Scientist: The surface our binder covers on this isochorismatase-like domain-containing protein from Kwoniella is mostly loops, with a few helical stretches. The binder is a 63-residue minibinder.

The target sequence is MATLPRKPLLMICDVQERFRSAIYGFDQMKNTICKMVEVARIDTADPNVDHRAESQRQVSICIARLRINHADVKVELALGATIPEIANLLDSSRHLGTYPKTRFSMVNEDTKSVLDQGASDTFIVTGIESHVCVLQTTLDLLRLPSEPDVYVLSDAISSCNKPEIAIALRRMELAGAKVTTSESMIFELLGDANDVNFKAAAGLIKQEKTKTADALRTLCVEHV

The starting binder is SEIEKEIKDLEENLAILQKLLKKVEEKLKNADGDDKEKIQKEITQIRFVIWMLQKIISKLKQQ

In silico complex, binder last:
């Protein structure tokens, strides 16, 4: 029935420099995304694991950024580059590409081969804005013929206006997305405390404890 | 303040992009075939980034 995620793909949507000061809880969202990028690095660290099992749960990363494709427009004139906190953490073996786009959705002609041909059964959606590019990416992923599991990390998405976030999350959940948190996702990727990566993952979770609590408090609506 | 500096920088970029948009829209009037489709894509991209910059500026001014 339920199986462990196969070839999970972390989708990082439009986390660019010009958004830094305008996005609600940007630093908290960024910290969670960086934690998830570090998770991808754990999956490549142990050469002694059964390669078939390891390759099925290794996290790959796909990044999008908004751009103008015009000779007179440099990236600094538009919305800026993907923030260095993410870009500098990338392991080239796990990074499938950074795809400039004009569509709101990350599901487009430039990403088609990565999304269709990669045999991923699991997508993990993060980034901005929750109610625009994240929402449309999530809806398009849910409509892929492969019928993948689509997770949305509520502590790793945001918008300029805080009230947009909860409405977008509800819409994505009603469409069939699995709204969850980064820590819950990490444990789902592990599946078992006996997993060879458990010690490294638990260490990362402990290391990030304060940042994770801050991100949950900030980005995940307080339900009393 | 750092926020006021960022707003001014963004408004300068916005003005440059708005001028570019008018130039590219003028090119569209004389375009045909594949050139017309390419120019239309450029217009769409510029308009979208202008819209995003306006939204960011508006948010920063609320602070």
């Amino acid at each position: 029935m339920a199986t462990l995620p196969r070839k999970p793909l972390l989708m990082i949507c439009d986390v660019q420099e010009r958004f830094r000061s305008a996005i609600y809880g940007f630093d908290q969202m960024k910290n969670t995304i960086c934690k998830m990028v570090e998770v991808a690095r754990i999956d490549t660290a142990d050469p002694n694991v059964d390669h078939r099992a390891e390759s099925q749960r290794q996290v790959s990363i796909c990044i999008a950024r908004l751009r103008i494709n015009h000779a007179d427009v440099k990236v600094e004139l538009a919305l800026g580059a993907t923030i260095p906190e993410i870009a500098n953490l990338l392991d080239s073996s796990r990074h499938l590409g950074t795809y400039p786009k004009t569509r709101f959705s990350m599901v487009n002609e430039d990403t088609k081969s990565v999304l269709d041909q990669g045999a991923s059964d699991t997508f993990i959606v993060t980034g901005i804005e929750s109610h625009v590019c994240v929402l449309q990416t999530t809806l398009d992923l849910l409509r892929l013929p492969s019928e993948p599991d689509v997770y949305v990390l509520s502590d790793a998405i945001s918008s300029c206006n805080k009230p947009e976030i909860a409405i977008a999350l509800r819409r994505m959940e009603l469409a069939g997305a699995k709204v969850t948190t980064s820590e819950s996702m990490i444990f789902e990727l592990l599946g078992d405390a006996n997993d060879v990566n458990f010690k490294a993952a638990a260490g990362l979770i402990k290391q990030e404890k304060t940042k994770t609590a801050d991100a949950l408090r900030t980005l995940c609506v307080e339900h009393v | 303040s750092e926020i006021e500096k960022e707003i001014k920088d963004l408004e300068e970029n916005l003005a440059i992009l708005q001028k570019l948009l008018k130039k590219v829209e003028e090119k569209l009037k004389n375009a045909d075939g594949d050139d017309k489709e390419k120019i239309q894509k450029e217009i769409t991209q510029i308009r979208f980034v202008i819209w995003m910059l306006q939204k960011i500026i508006s948010k920063l001014k609320q602070q």

How do they meet?

Colleague: All structures and binding outcomes here come from computation, not measurement. The binder's first helix lies against target R18 and L77. Its second runs from target I68 and T102, past F19 and L79, to C160. Each step is compared with the parent sequence, the best design so far.

Scientist: What does K55M do, on the binder's second helix?

Colleague: It is computed to be neutral, so the parent stays. Lysine forms a salt bridge with target E129, hydrogen-bonds to H131 and rests against C160, while methionine only grazes N161. Those polar contacts seem dispensable.

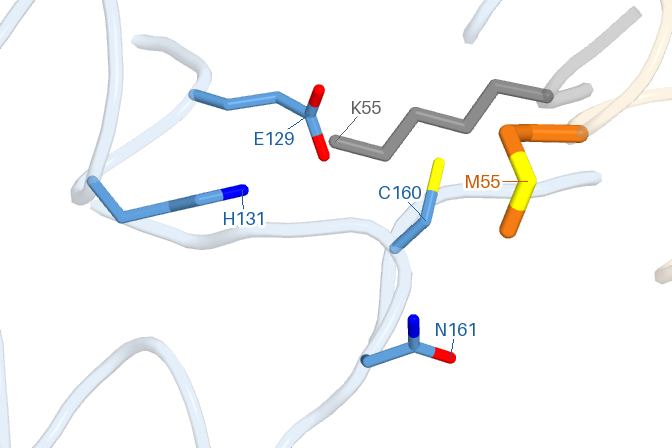
K55M near target E129, H131, C160 and N161, with the old side chain gray, the new one orange and target residues blue. In every panel, a dashed line is a polar contact in that particular model; the discussion ignores those that don't recur across predictions.

Scientist: And E6N together with L53F?

Colleague: That pair is computed to be unfavorable and is dropped. In the parent, E6 pairs with target R18, and L53 brushes target L77, A78 and L79. The variant cannot be placed reliably, so neither substitution can be singled out.

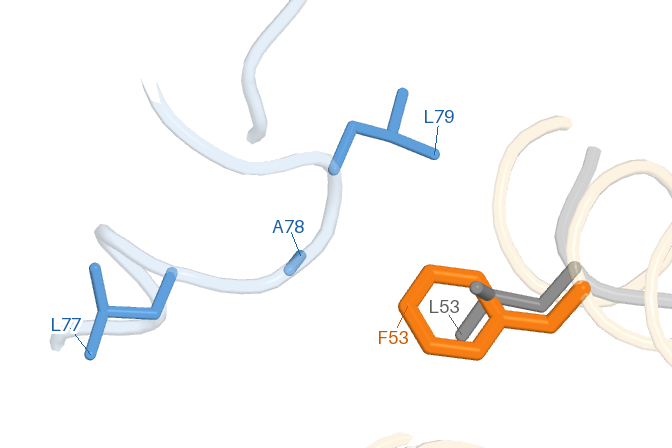
L53F beside target L77, A78 and L79.

Scientist: What about V49A, midway along the second helix?

Colleague: The prediction is essentially unchanged. Valine touches target I68 and A78, whereas alanine reaches only I68, and binder L17 and Q45 lose their contact with I68. A smaller side chain is tolerated, but valine stays.

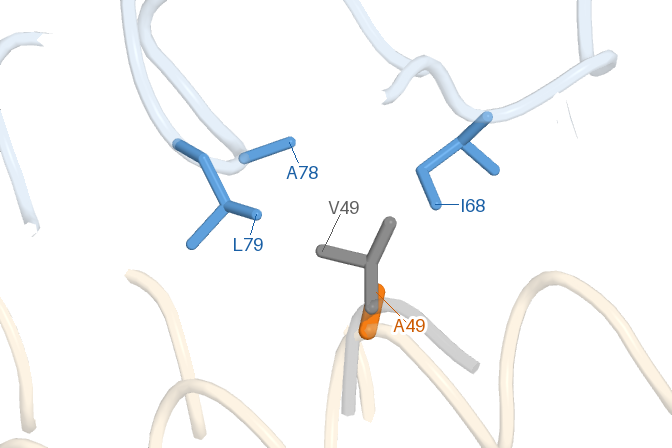
V49A with target I68, A78 and L79.

Scientist: How does K5A fare, early in the first helix?

Colleague: It makes no computed difference. Neither side chain has a lasting contact with the target.

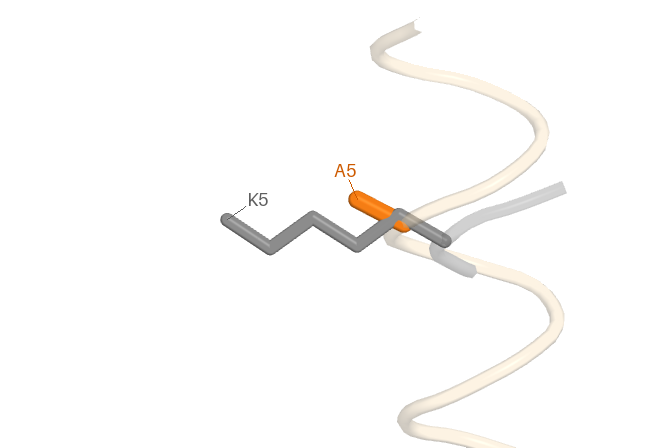
K5A, with no target residue close enough to draw.

Scientist: And its neighbor, with E6Q?

Colleague: Also computed to be neutral. The salt bridge to target R18 gives way to a hydrogen bond with target S21. Losing this charge is therefore probably not enough to explain the E6N and L53F result.

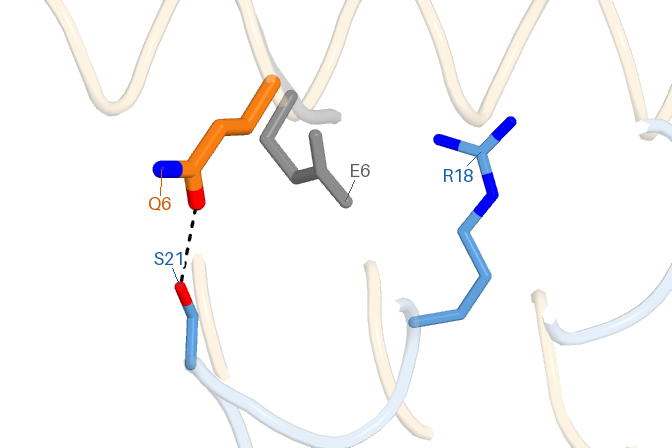
E6Q near target R18 and S21.

Scientist: Suppose we combine N13D and M52F.

Colleague: Together they come out level with the parent, which stays. N13 hydrogen-bonds to the backbone of target E76 and L77. Aspartate, lacking that donor, remains against L77 and pairs with target R18, while binder D9 loses its own bridge there. F52 keeps methionine's contacts with target F19 and L79 and adds L66 and E129. Gains and losses may cancel.

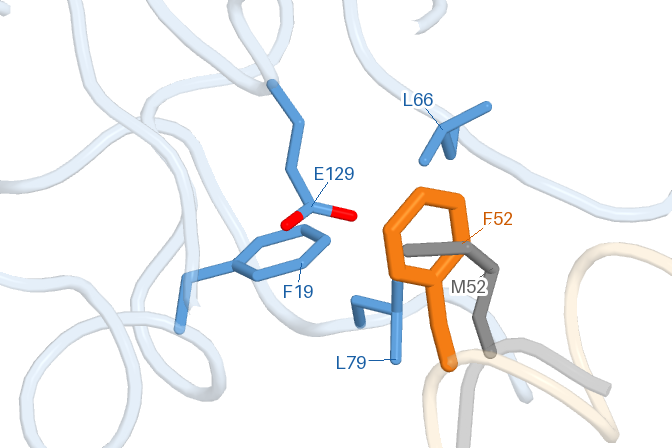
M52F among target F19, L66, L79 and E129.

Scientist: What does K55V give?

Colleague: Another neutral prediction. Valine still touches target C160 but gives up the bonds to E129 and H131. As with methionine, the charge does not seem to be missed.

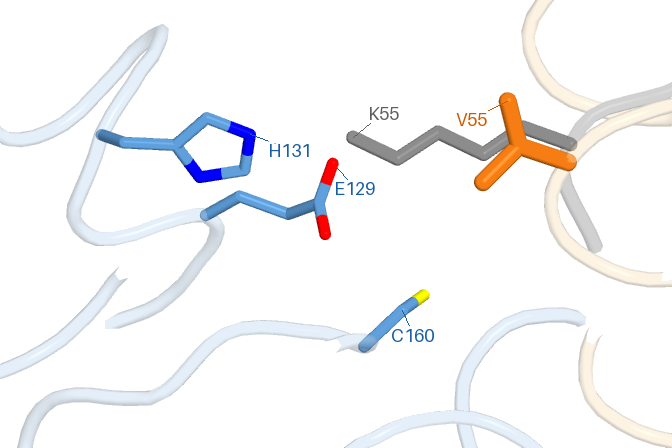
K55V with target E129, H131 and C160.

Scientist: And D9Q, on the first helix?

Colleague: The computed outcome hardly moves. Aspartate bridges to target R18, while glutamine finds no regular partner. Either acid beside R18 can apparently be neutralized on its own.

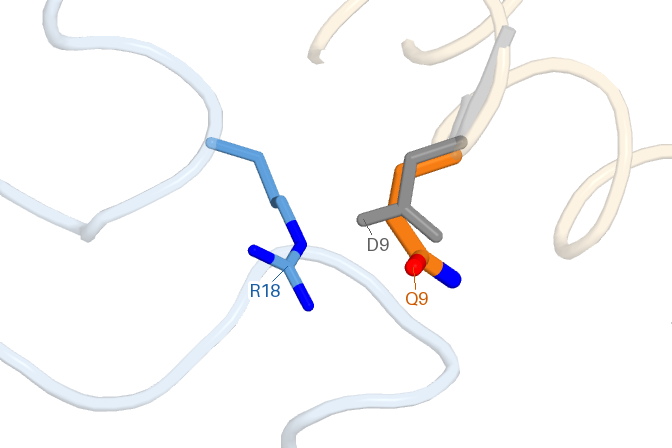
D9Q beside target R18.

Scientist: How about E6K with E42Y?

Colleague: This step is computed to be unfavorable and is discarded. The parent's E6 pairs with target R18, and its E42 skims target N69 and H70. The variant has no trustworthy binding position. Lysine might repel R18, or tyrosine might crowd the loop, but the effects cannot be separated.

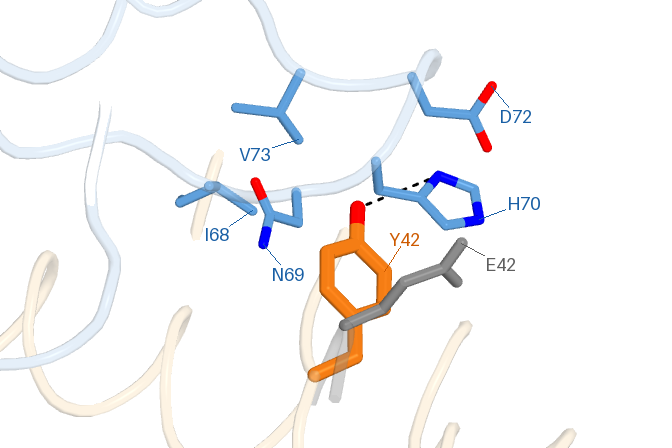
E42Y near target I68, N69, H70, D72 and V73.

Scientist: What happens with V49W and M52F?

Colleague: They are computed to be unfavorable, so the parent stands. V49 sits against target I68 and A78, and M52 against F19 and L79, but the variant's placement is uncertain. Since F52 is tolerated alongside N13D, the likelier problem is tryptophan's bulk, alone or next to the other ring.

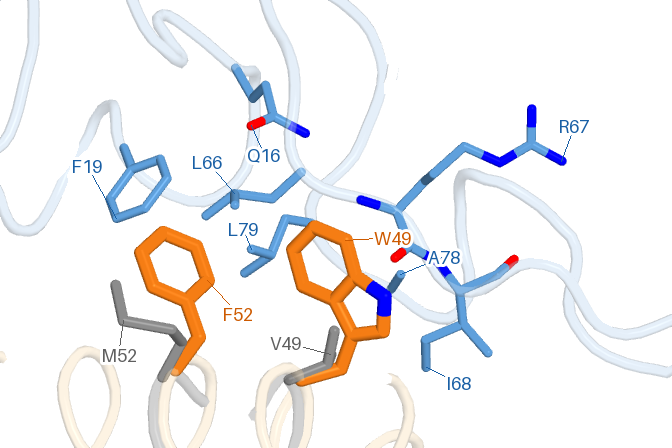
V49W and M52F laid onto the parent's pose, with target Q16, F19, L66, R67, I68, A78 and L79.

Scientist: And F48I, on the second helix?

Colleague: That is computed to be strongly favorable and becomes the parent sequence. Isoleucine keeps phenylalanine's contacts with target L66 and F104 and adds T102. Binder K41 and T44 also reach T102 as Q45 leaves it, and V49 gains target L79. The smaller, branched side chain may let the helix settle more snugly against the loop.

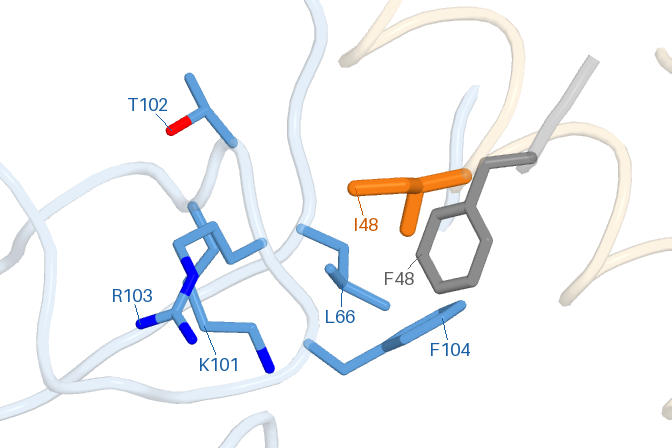
F48I with target L66, K101, T102, R103 and F104.

Scientist: From there, what does K59Q do?

Colleague: It is computed to be neutral, and lysine is retained. Glutamine still lies against target A22 and C160 but loses hydrogen bonds to the C160 backbone and N161, which evidently matter little.

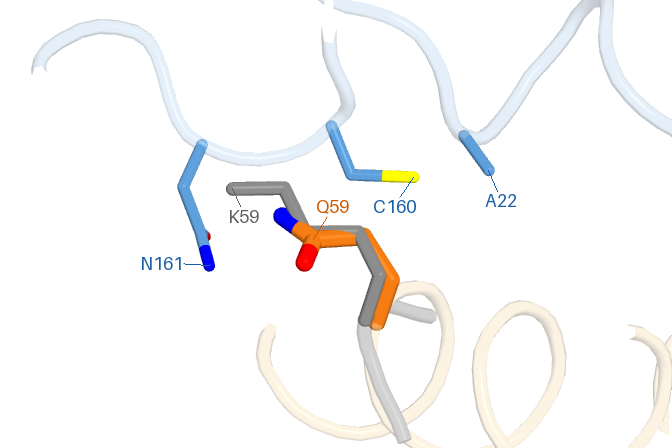
K59Q near target A22, C160 and N161.

Scientist: What about M52F paired with K55M?

Colleague: The pair is computed to be favorable, and both are carried forward. F52 retains methionine's contacts with target F19, L66 and L79 and extends to F104, E129 and C133. M55 gives up lysine's bonds to target E129 and H131, and binder I48 loses target L66. The ring plausibly fills this largely hydrophobic pocket better, but neither substitution is tested alone on this parent, so the credit is shared.

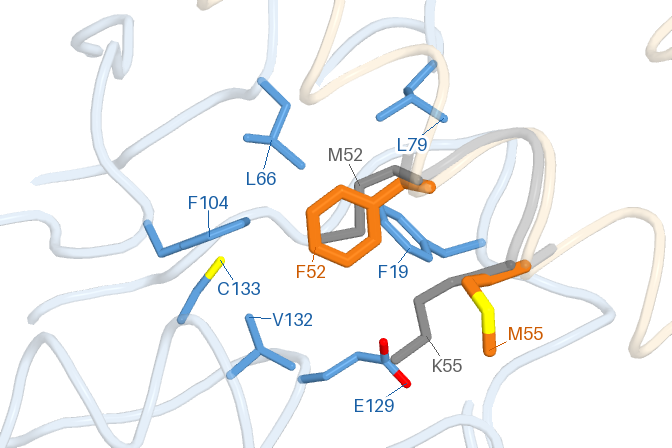
M52F and K55M with target F19, L66, L79, F104, E129, V132 and C133.

Scientist: And I39L?

Colleague: No real change is predicted, so isoleucine stays. This second-helix position makes no persistent target contact with either residue.

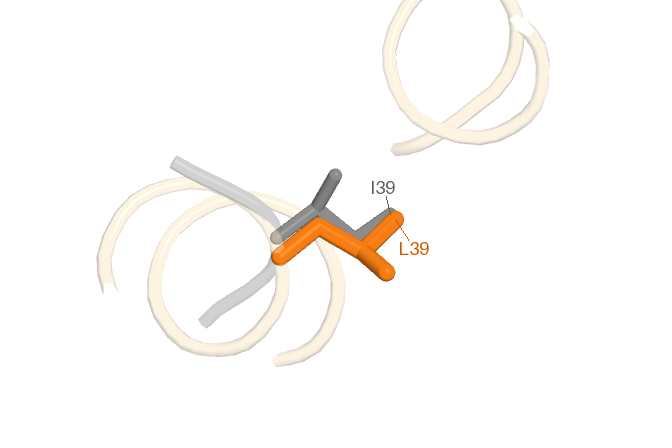
I39L, with no target residue near enough to show.

Scientist: How does I46F turn out?

Colleague: It is computed to be favorable and joins the parent sequence. Isoleucine touches only target I68, while phenylalanine also covers H70 and V73. Binder L17 gains target V73, binder L20 shifts from target H70 to D72, and binder V49 gains target R67. This loop seems to offer room for a broad, nonpolar ring.

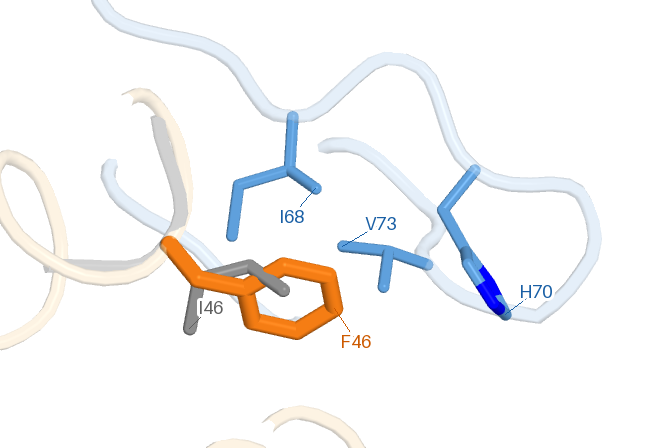
I46F against target I68, H70 and V73.

Scientist: What of I16Y with K59Q?

Colleague: The combination is computed to be neutral and is not kept. Tyrosine preserves isoleucine's contact with target L77 and adds a hydrogen bond to the target D72 backbone, while binder L17 loses L77. Q59 keeps lysine's contacts with target A22 and C160 but not the bond to N161. The exchange brings no evident gain.

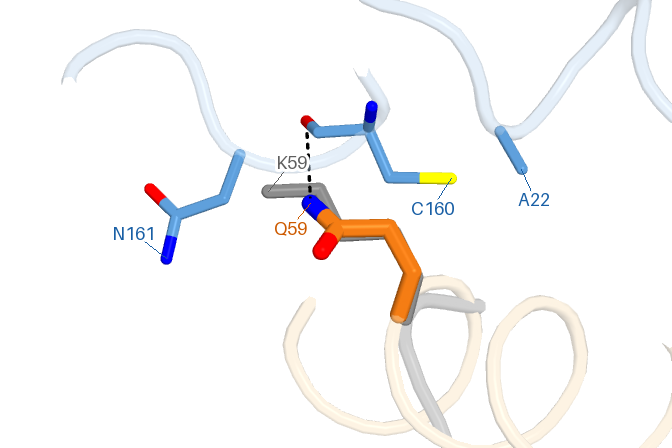
K59Q beside target A22, C160 and N161.

Scientist: And V49Y?

Colleague: That substitution is computed to be strongly unfavorable and is rejected. Tyrosine keeps valine's contacts with target L66, R67, I68, A78 and L79, and even hydrogen-bonds to the L79 backbone. Elsewhere, binder W51 gains target V132, but binder N13, T44 and Q45 lose contacts with target E76, T102 and R67, respectively. The ring may wedge the partners out of alignment, which would fit alanine being tolerated and the tryptophan variant faring poorly.

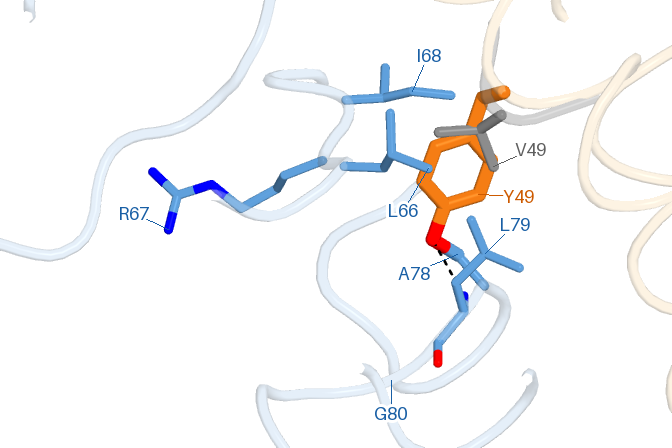
V49Y among target L66, R67, I68, A78, L79 and G80.

Scientist: So which design is best overall?

Colleague: The one carrying I46F, F48I, M52F and K55M. It is predicted to be far better than the start, with a confidently modelled interface.

Its sequence is SEIEKEIKDLEENLAILQKLLKKVEEKLKNADGDDKEKIQKEITQFRIVIWFLQMIISKLKQQ

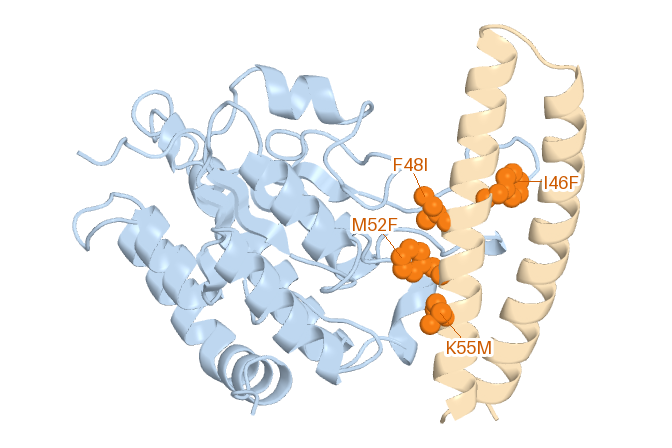
The final complex, with the target pale blue, the binder pale orange and the side chains that differ from the start as orange spheres.

Scientist: What does this target want from a binder?

Colleague: The predictions favor nonpolar side chains of well-matched size along the binder's second helix. That means phenylalanine at 46 against target I68, H70 and V73, isoleucine at 48 against target T102 and F104, and something small like valine at 49. They also favor phenylalanine at 52, in the pocket around target F19, L66 and L79, at least alongside I48 and M55.

Binder N13 and Q45 supply hydrogen bonds to the target backbone, and binder L17 and I56 add nonpolar contact, though none is varied alone. The charges at binder positions 6, 9, 55 and 59 each appear replaceable. The predictions argue against large aromatics at 49, a return to phenylalanine at 48, and the pairs E6N with L53F and E6K with E42Y.